The target is ATP synthase subunit delta from unclassified Acidobacteriota, modeled as this sequence: MSSVAANRYATALIDALYPHKAELGLQQLQSFASLLTEEPNGRRLLENPAMGGDRRNRLLKEISAALAFDRRVANFITILANRNRLPILEDIIIEYQRLLDKRLGIVRARVTAAGTLDPTQQRALASTLQELTGQQVRMEVTIDPSLIGGVVAQVGSTVYDGSVRQKLQAFKSRLVGE

The starting design is a 64-residue minibinder with this sequence: MTILRRLMEKEAREEFEEQIEEARKKAKNPEEFKYAKLSEYRKYVDFSKENGLDYSSAKDALKQ

Co-folded model of the target and the binder:
């Protein structure tokens, strides 16, 4: 769930990093979140007020150095931890990506397919969606075997459902008569 | 071993060593320093156990 706090933190960071370091900032936040996922005791420790600010800051400095974080990302993570906002880190990342996409003119398409799309199919679908929306499209593909053929794409509030038409045409169930 | 666990172990050990040095500066005599050193070792071990960290090398630090 995105919150007002998550939006405020994400806005502050992207304003500091855009345009040149904004994509790096996203990658580095995602790396930090992955690190916390790999070691739940580490996340619990960094979120624990009893750890003490000096020790927490020392650990965060070491993490930032080990992962070669941009100085502004390192400072941002330290601010989050000191304000007890690490629990909303993932919401901040979601909001940061949304803000970055907006500044880059990118819309995301949530694509659900019955089976795996090879790279050629993915490029063709992305091109079709770009023509339909007039915007640069980045696809996020999920496989749902229960989807009865075809593909469903959602771009913003608009849903493009090709499954019924593609089922009739792509499988050629009437023409092949098999 | 994750990189985060390794960094946590490093931070915990550095804190312990820093507290030993502070205890050395404050101790009025060798017995007071010995007690303080053992007290800090126990804190370090308890902290490490609570957070799933390896503390096995710290015994060597007590011998110094």
């Amino acid at each position: 769930m995105s919150s007002v706090a998550a939006n405020r933190y994400a806005t502050a960071l992207i304003d500091a990093l855009y345009p040149h370091k904004a994509e790096l900032g996203l990658q580095q936040l995602q790396s930090f979140a992955s690190l916390l996922t790999e070691e739940p005791n580490g996340r619990r420790l960094l979120e624990n007020p009893a750890m003490g600010g000096d020790r927490r800051n020392r650990l965060l400095k070491e993490i930032s150095a080990a992962l070669a974080f941009d100085r502004r990302v390192a400072n941002f993570i330290t601010i989050l931890a000191n304000r007890n906002r690490l629990p909303i880190l993932e919401d901040i990342i979601i909001e940061y990506q949304r803000l970055l996409d907006k500044r880059l003119g990118i819309v995301r398409a949530r694509v659900t397919a019955a089976g795996t799309l090879d790279p050629t199919q993915q490029r063709a679908l992305a091109s079709t969606l770009q023509e339909l929306t007039g915007q640069q499209v980045r696809m996020e593909v999920t496989i749902d075997p229960s989807l009865i053929g075809g593909v469903v794409a959602q771009v913003g509030s608009t849903v493009y459902d090709g499954s019924v038409r593609q089922k009739l045409q792509a499988f050629k169930s009437r023409l092949v008569g098999e | 071993m994750t990189i985060l666990r390794r960094l946590m172990e490093k931070e915990a050990r550095e804190e312990f060593e820093e507290q030993i040095e502070e205890a050395r500066k404050k101790a009025k005599n060798p017995e007071e320093f010995k007690y303080a050193k053992l007290s800090e070792y126990r804190k370090y071990v308890d902290f490490s156990k609570e957070n799933g960290l390896d503390y096995s090398s710290a015994k060597d630090a007590l011998k110094q």

The site is a mostly helical surface of the target, where Leu35, Leu36, Gly42, Leu45, Leu59 and Ile63 form a nonpolar patch bordered by acidic Glu38, Glu39 and Glu62 and basic Arg55 and Arg58. The binder lays its first helix along this surface, while Phe47 of its second helix meets target Leu45 and Arg55. All structures and effects on binding are computed, and none has been checked by experiment. Each mutant is made from, and compared with, the best design so far, called the reference.

Due to Leu4Tyr, the predicted interaction is severely undermined. In the starting design, binder Leu4 lies near the beginning of the first helix, among target Leu35, Leu36, Glu39, Gly42 and Ile63. The mutant cannot be placed reliably on the target, so its contacts are unknown. A likely explanation is that a space suited to a branched aliphatic side chain cannot take a long, rigid ring.

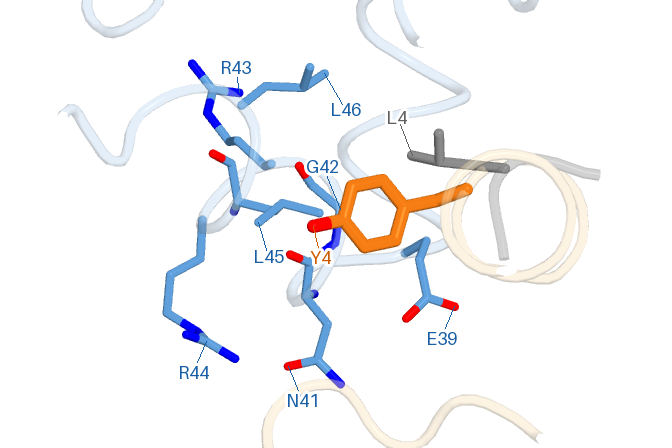
Leu4Tyr overlaid on the reference pose, with the old side chain in gray, the new one in orange and target residues, including Glu39, Gly42 and Leu45, in blue. Each close-up shows one of several predicted models, with close polar atoms joined by dashes; the text counts only contacts that most of the models share.

In comparison to the reference, the binder carrying Leu4His and Met8Leu shows a large loss of predicted affinity. Binder Met8 sits one turn beyond Leu4 and rests against target Gly42 and Leu59. No dependable binding mode emerges for the double mutant. Histidine would bring a polar ring into largely nonpolar surroundings, and leucine is shorter and less flexible than methionine, so either mutation could be responsible.

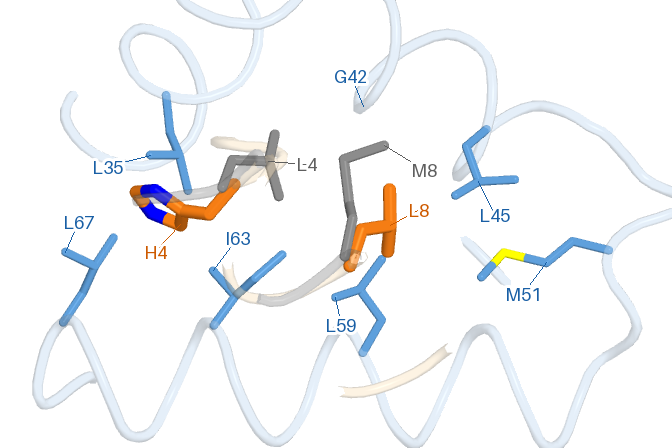
Leu4His and Met8Leu overlaid on the reference pose, with target residues including Leu35, Gly42, Leu59 and Ile63.

The affinity prediction for Glu11Tyr with Asn51Gln is a steep decline from the reference. Binder Glu11 forms salt bridges with target Arg55 and Arg58 and lies against target Leu59, whereas binder Asn51, in the second helix, only grazes target Asn41 and Leu45. The mutant's position on the target is uncertain. Removing a carboxylate that pairs with both arginines is a plausible cause, although the effects of the two mutations cannot be separated.

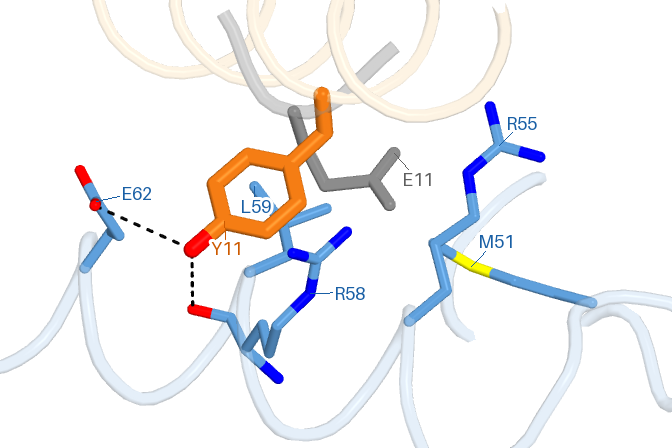
Glu11Tyr with target Met51, Arg55, Arg58, Leu59 and Glu62.

The Arg5Tyr substitution greatly reduces predicted affinity for the target. Binder Arg5, early in the first helix, lies along target Glu39 and forms a salt bridge with it. With tyrosine there, the model gives no well-defined complex. A stiff aromatic ring may be unable to settle against this acidic loop residue as a long, flexible side chain does.

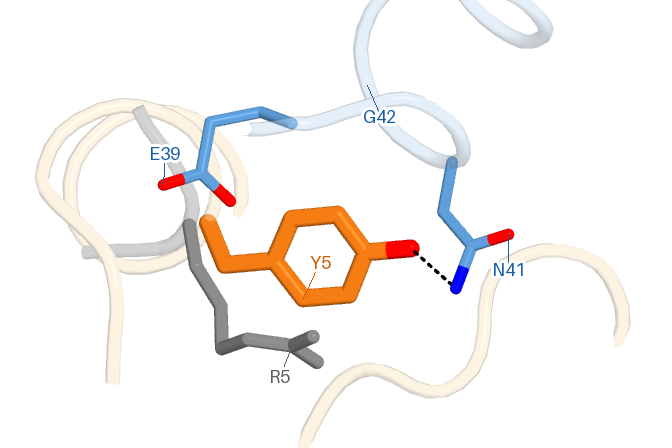
Arg5Tyr with target Glu39, Asn41 and Gly42.

With Leu4Phe, computed binding comes out far weaker than for the reference. The contacts of binder Leu4 around target Leu35, Gly42 and Ile63 again give way to an uncertain placement. Phenylalanine is fully nonpolar, so hydrophobicity alone appears insufficient. Together with the tyrosine and histidine mutants, this suggests that the position selects for leucine's size and shape.

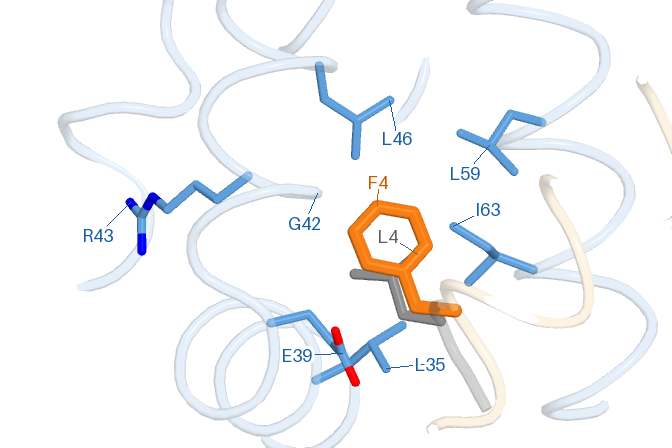
Leu4Phe with target residues including Leu35, Glu39, Gly42 and Ile63.

Due to Glu18Leu, the modeled interaction is reinforced. Binder Glu18, farther along the first helix, forms a salt bridge with target Arg58, which the leucine only brushes, so the contacts do not readily explain the gain. Binder Glu11 and Glu15 already pair with that arginine, and removing another carboxylate may ease repulsion within an acidic stretch of the binder. Leucine also favors helix formation. This mutant becomes the reference.

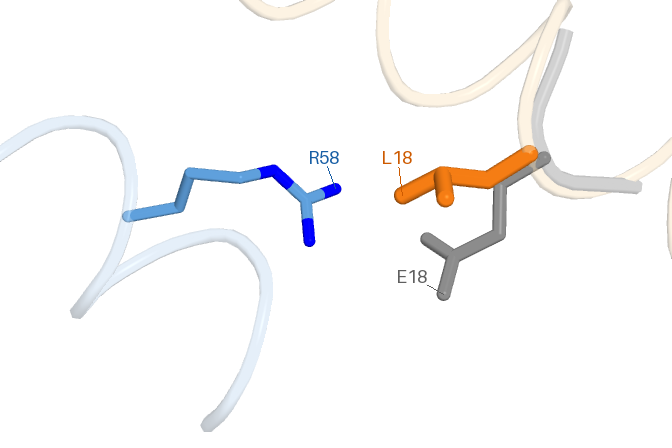
Glu18Leu with target Arg58.

In comparison to the new reference, the binder carrying Glu15His shows a large loss of predicted affinity. Binder Glu15, one turn before position 18, leans on target Arg55 and forms a salt bridge with target Arg58. Histidine keeps the first contact but loses the salt bridge. Being mostly neutral, it is probably a poor substitute for a carboxylate beside two arginines, and negative charge seems to matter more here than at position 18.

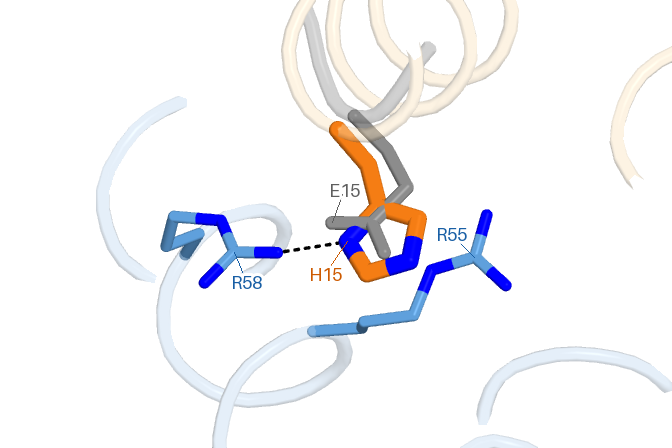
Glu15His with target Arg55 and Arg58.

For Leu7Lys, the affinity estimate is a sharp decline from the reference. Binder Leu7 shares a helical face with Leu4 and presses against target Glu62 and Ile63. The mutant has no reliable docked arrangement. Although lysine could in principle pair with target Glu62, it would also put a charge close to nonpolar Ile63, and the loss of leucine's packing presumably outweighs any attraction.

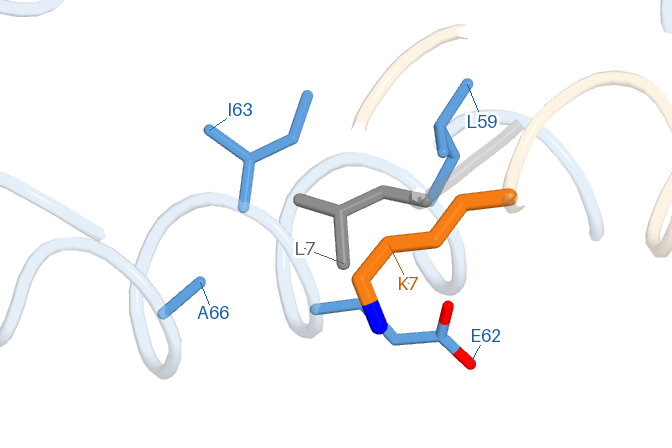
Leu7Lys with target Leu59, Glu62, Ile63 and Ala66.

The Lys10Arg substitution strongly reduces computed affinity for the target. Binder Lys10, in the first helix, rests on target Glu62 and forms a salt bridge with it. Arginine preserves the charge, yet the complex is no longer predicted with confidence, leaving no new contacts to explain the loss. The longer side chain and broad guanidinium group may fit less well than lysine with its compact amine.

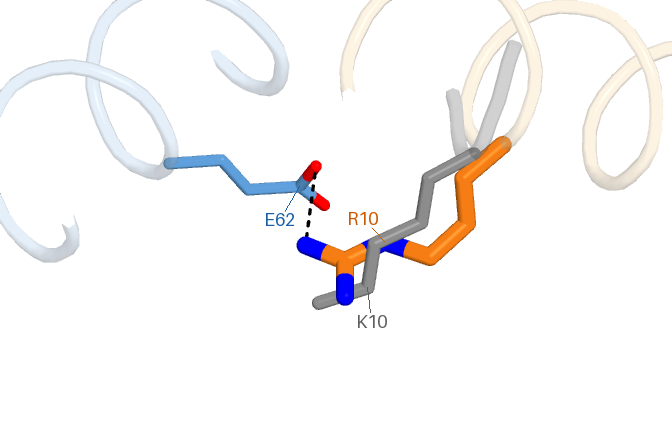
Lys10Arg with target Glu62.

With Phe16Leu, predicted binding comes out stronger than for the reference. Binder position 16 lies in the first helix, and neither side chain makes a persistent contact with the target, so the interface offers no direct explanation. The effect may arise within the binder, for example in how its helices fit together. The mutation is carried forward along with Glu18Leu.

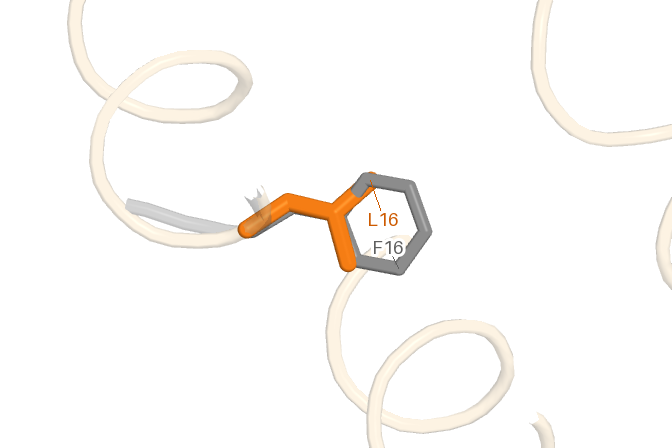
Phe16Leu, with no target residue near enough to be shown.

Due to Ile3Leu and Glu14Thr together, the interaction is predicted to be reinforced. At the start of the binder's first helix, Leu3 contacts target Leu35 as isoleucine does. Binder Glu14 lies close to the like charge of target Glu62, whereas Thr14 is neutral and rests against target Arg58. Relief of that repulsion is a reasonable interpretation, but a better fit at position 3 could also contribute, and neither mutation is examined alone. Both enter the reference.

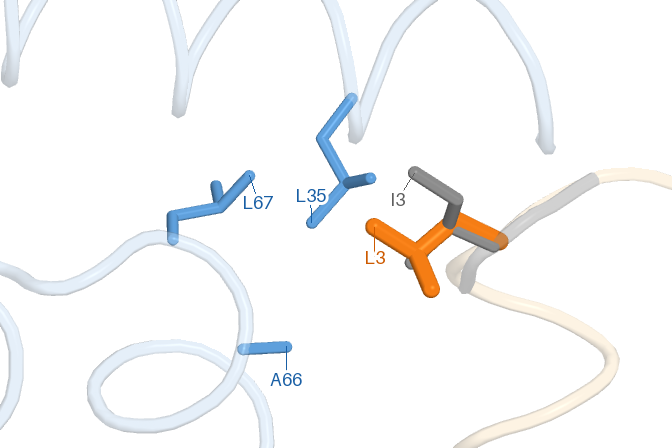
Ile3Leu with target Leu35, Ala66 and Leu67.

In comparison to this reference, the binder carrying Leu7Phe and Asn51Gly shows a large loss of modeled affinity. Binder Leu7 now contacts target Ala66 as well as Glu62 and Ile63, and binder Asn51 is linked to target Asn41 by a backbone hydrogen bond. The mutant yields no trustworthy complex. Phenylalanine may be too bulky for leucine's place, and glycine may loosen the binder's second helix, but their individual contributions are unresolved.

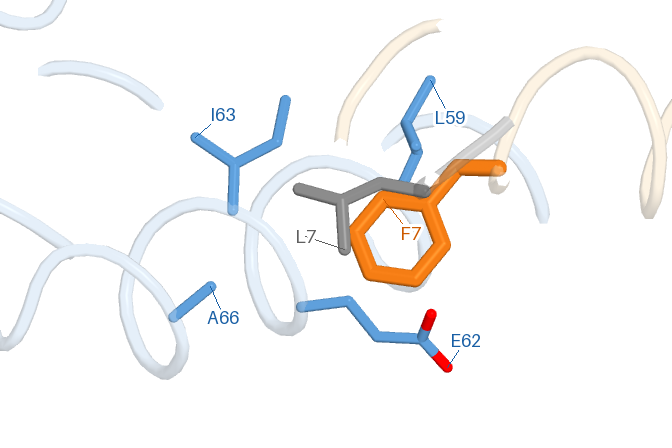
Leu7Phe with target Leu59, Glu62, Ile63 and Ala66.

The affinity prediction for Ala12Trp is a large decline from the reference. Binder Ala12, in the first helix, scarcely reaches target Arg55, while tryptophan lies against it. Elsewhere, binder Leu3 gains a contact with target Ala66, but binder Leu7, Met8 and Lys10 lose their packing against target Ala66, Asn41 and Glu62, respectively. The bulky indole appears to shift the helix, making a local contact at the expense of the wider fit.

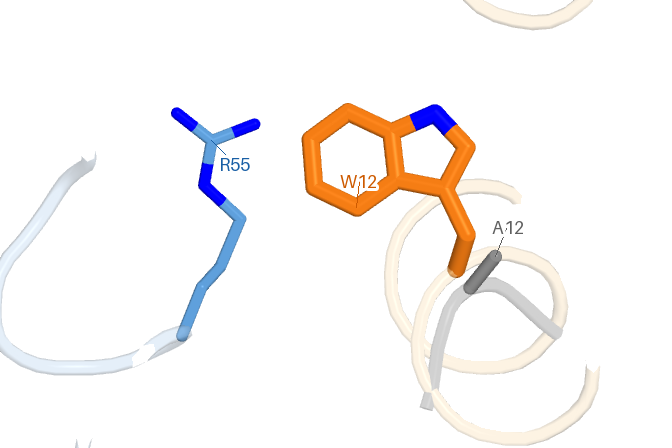
Ala12Trp with target Arg55.

The Arg5Lys substitution is about neutral with respect to predicted affinity. Binder Lys5 still lies along target Glu39, although the salt bridge made by arginine is absent. That bridge therefore seems dispensable, and the contrast with Arg5Tyr suggests that a flexible, positively charged side chain is sufficient. The reference keeps Arg5.

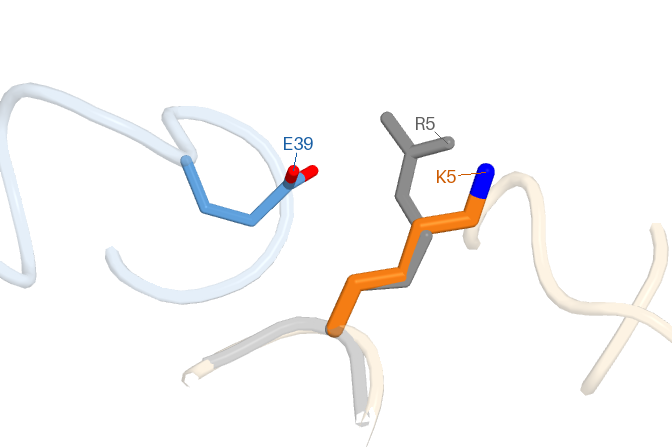
Arg5Lys with target Glu39.

With Glu11Asp, modeled binding comes out weaker than for the reference. Binder Asp11 retains the salt bridges with target Arg55 and Arg58 and the packing against Arg55, but loses glutamate's packing against Arg58 and Leu59. Binder Met8 also parts from target Leu59, and binder Leu7 from target Ala66, while binder Leu3 picks up target Ala66 and Leu67. Because the charge is unchanged, glutamate's extra methylene probably matters, both for packing and for reaching the arginines without displacing the helix.

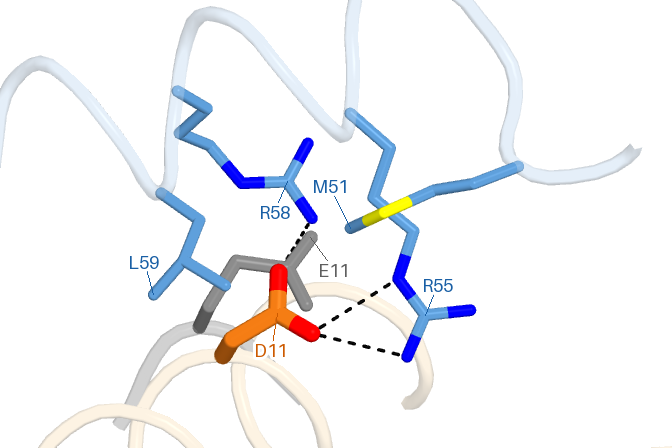
Glu11Asp with target Met51, Arg55, Arg58 and Leu59.

Due to Lys10Tyr, the computed interaction is greatly undermined. Tyrosine cannot reproduce the salt bridge between binder Lys10 and target Glu62, and the mutant has no well-determined position on the target. Since arginine also fares badly here, lost charge is unlikely to be the whole explanation. The position may need lysine's slender shape as well.

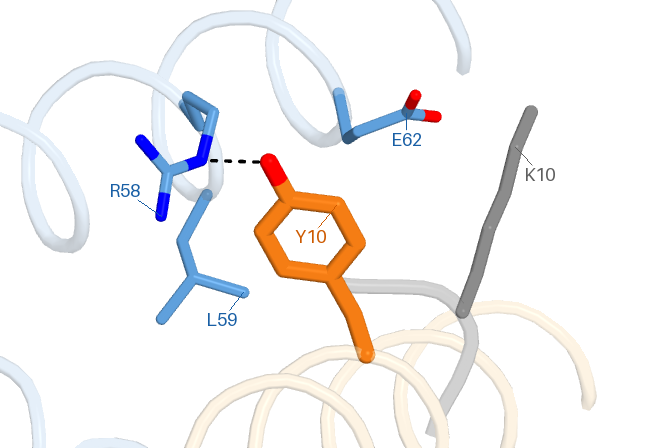
Lys10Tyr with target Arg58, Leu59 and Glu62.

The best design of the series combines Ile3Leu, Glu14Thr, Phe16Leu and Glu18Leu. Its interface is modeled with confidence, and its predicted binding is far better than that of the starting design.

Its sequence is: MTLLRRLMEKEARTELELQIEEARKKAKNPEEFKYAKLSEYRKYVDFSKENGLDYSSAKDALKQ

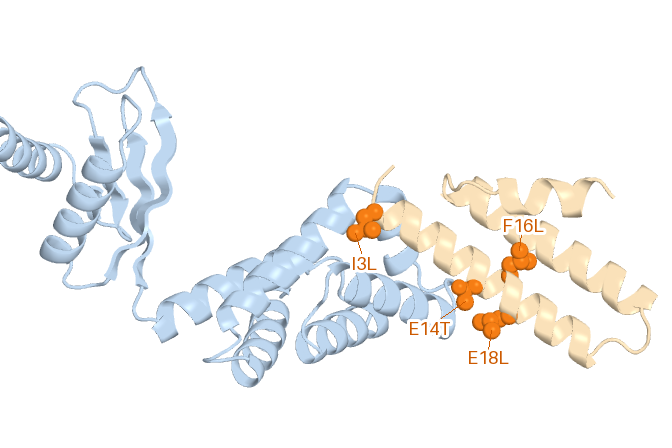
The whole final complex, with the target in pale blue, the binder in pale orange and the side chains that differ from the starting design as orange spheres.

For this target, the predictions favor a helix with an aliphatic face flanked by well-placed charges. Binder Leu4 and Leu7 anchor that face, covering the target from Leu35 and Gly42 across to Ile63 and Ala66, with binder Leu3 and Met8 alongside. On the target's basic side, Arg55 and Arg58 are best served by glutamates at binder positions 11 and 15, with length counting as well as charge at 11. Among its acidic residues, Glu62 favors lysine at binder position 10, while Glu39 accepts arginine or lysine at position 5. Binder Thr2, Phe47 and Asn51 add contacts with target Glu38 and Glu39, Leu45 and Arg55, and Asn41, respectively, although none is varied alone.

Outside this core, the predictions favor leucine at binder positions 16 and 18 and, in combination with Leu3, a neutral threonine at 14 in place of an acid near target Glu62. They disfavor aromatic rings at binder positions 4, 5, 10 and 12, lysine at 7 and histidine at 15. Even charge-preserving exchanges, to arginine at 10 or aspartate at 11, are expected to weaken binding.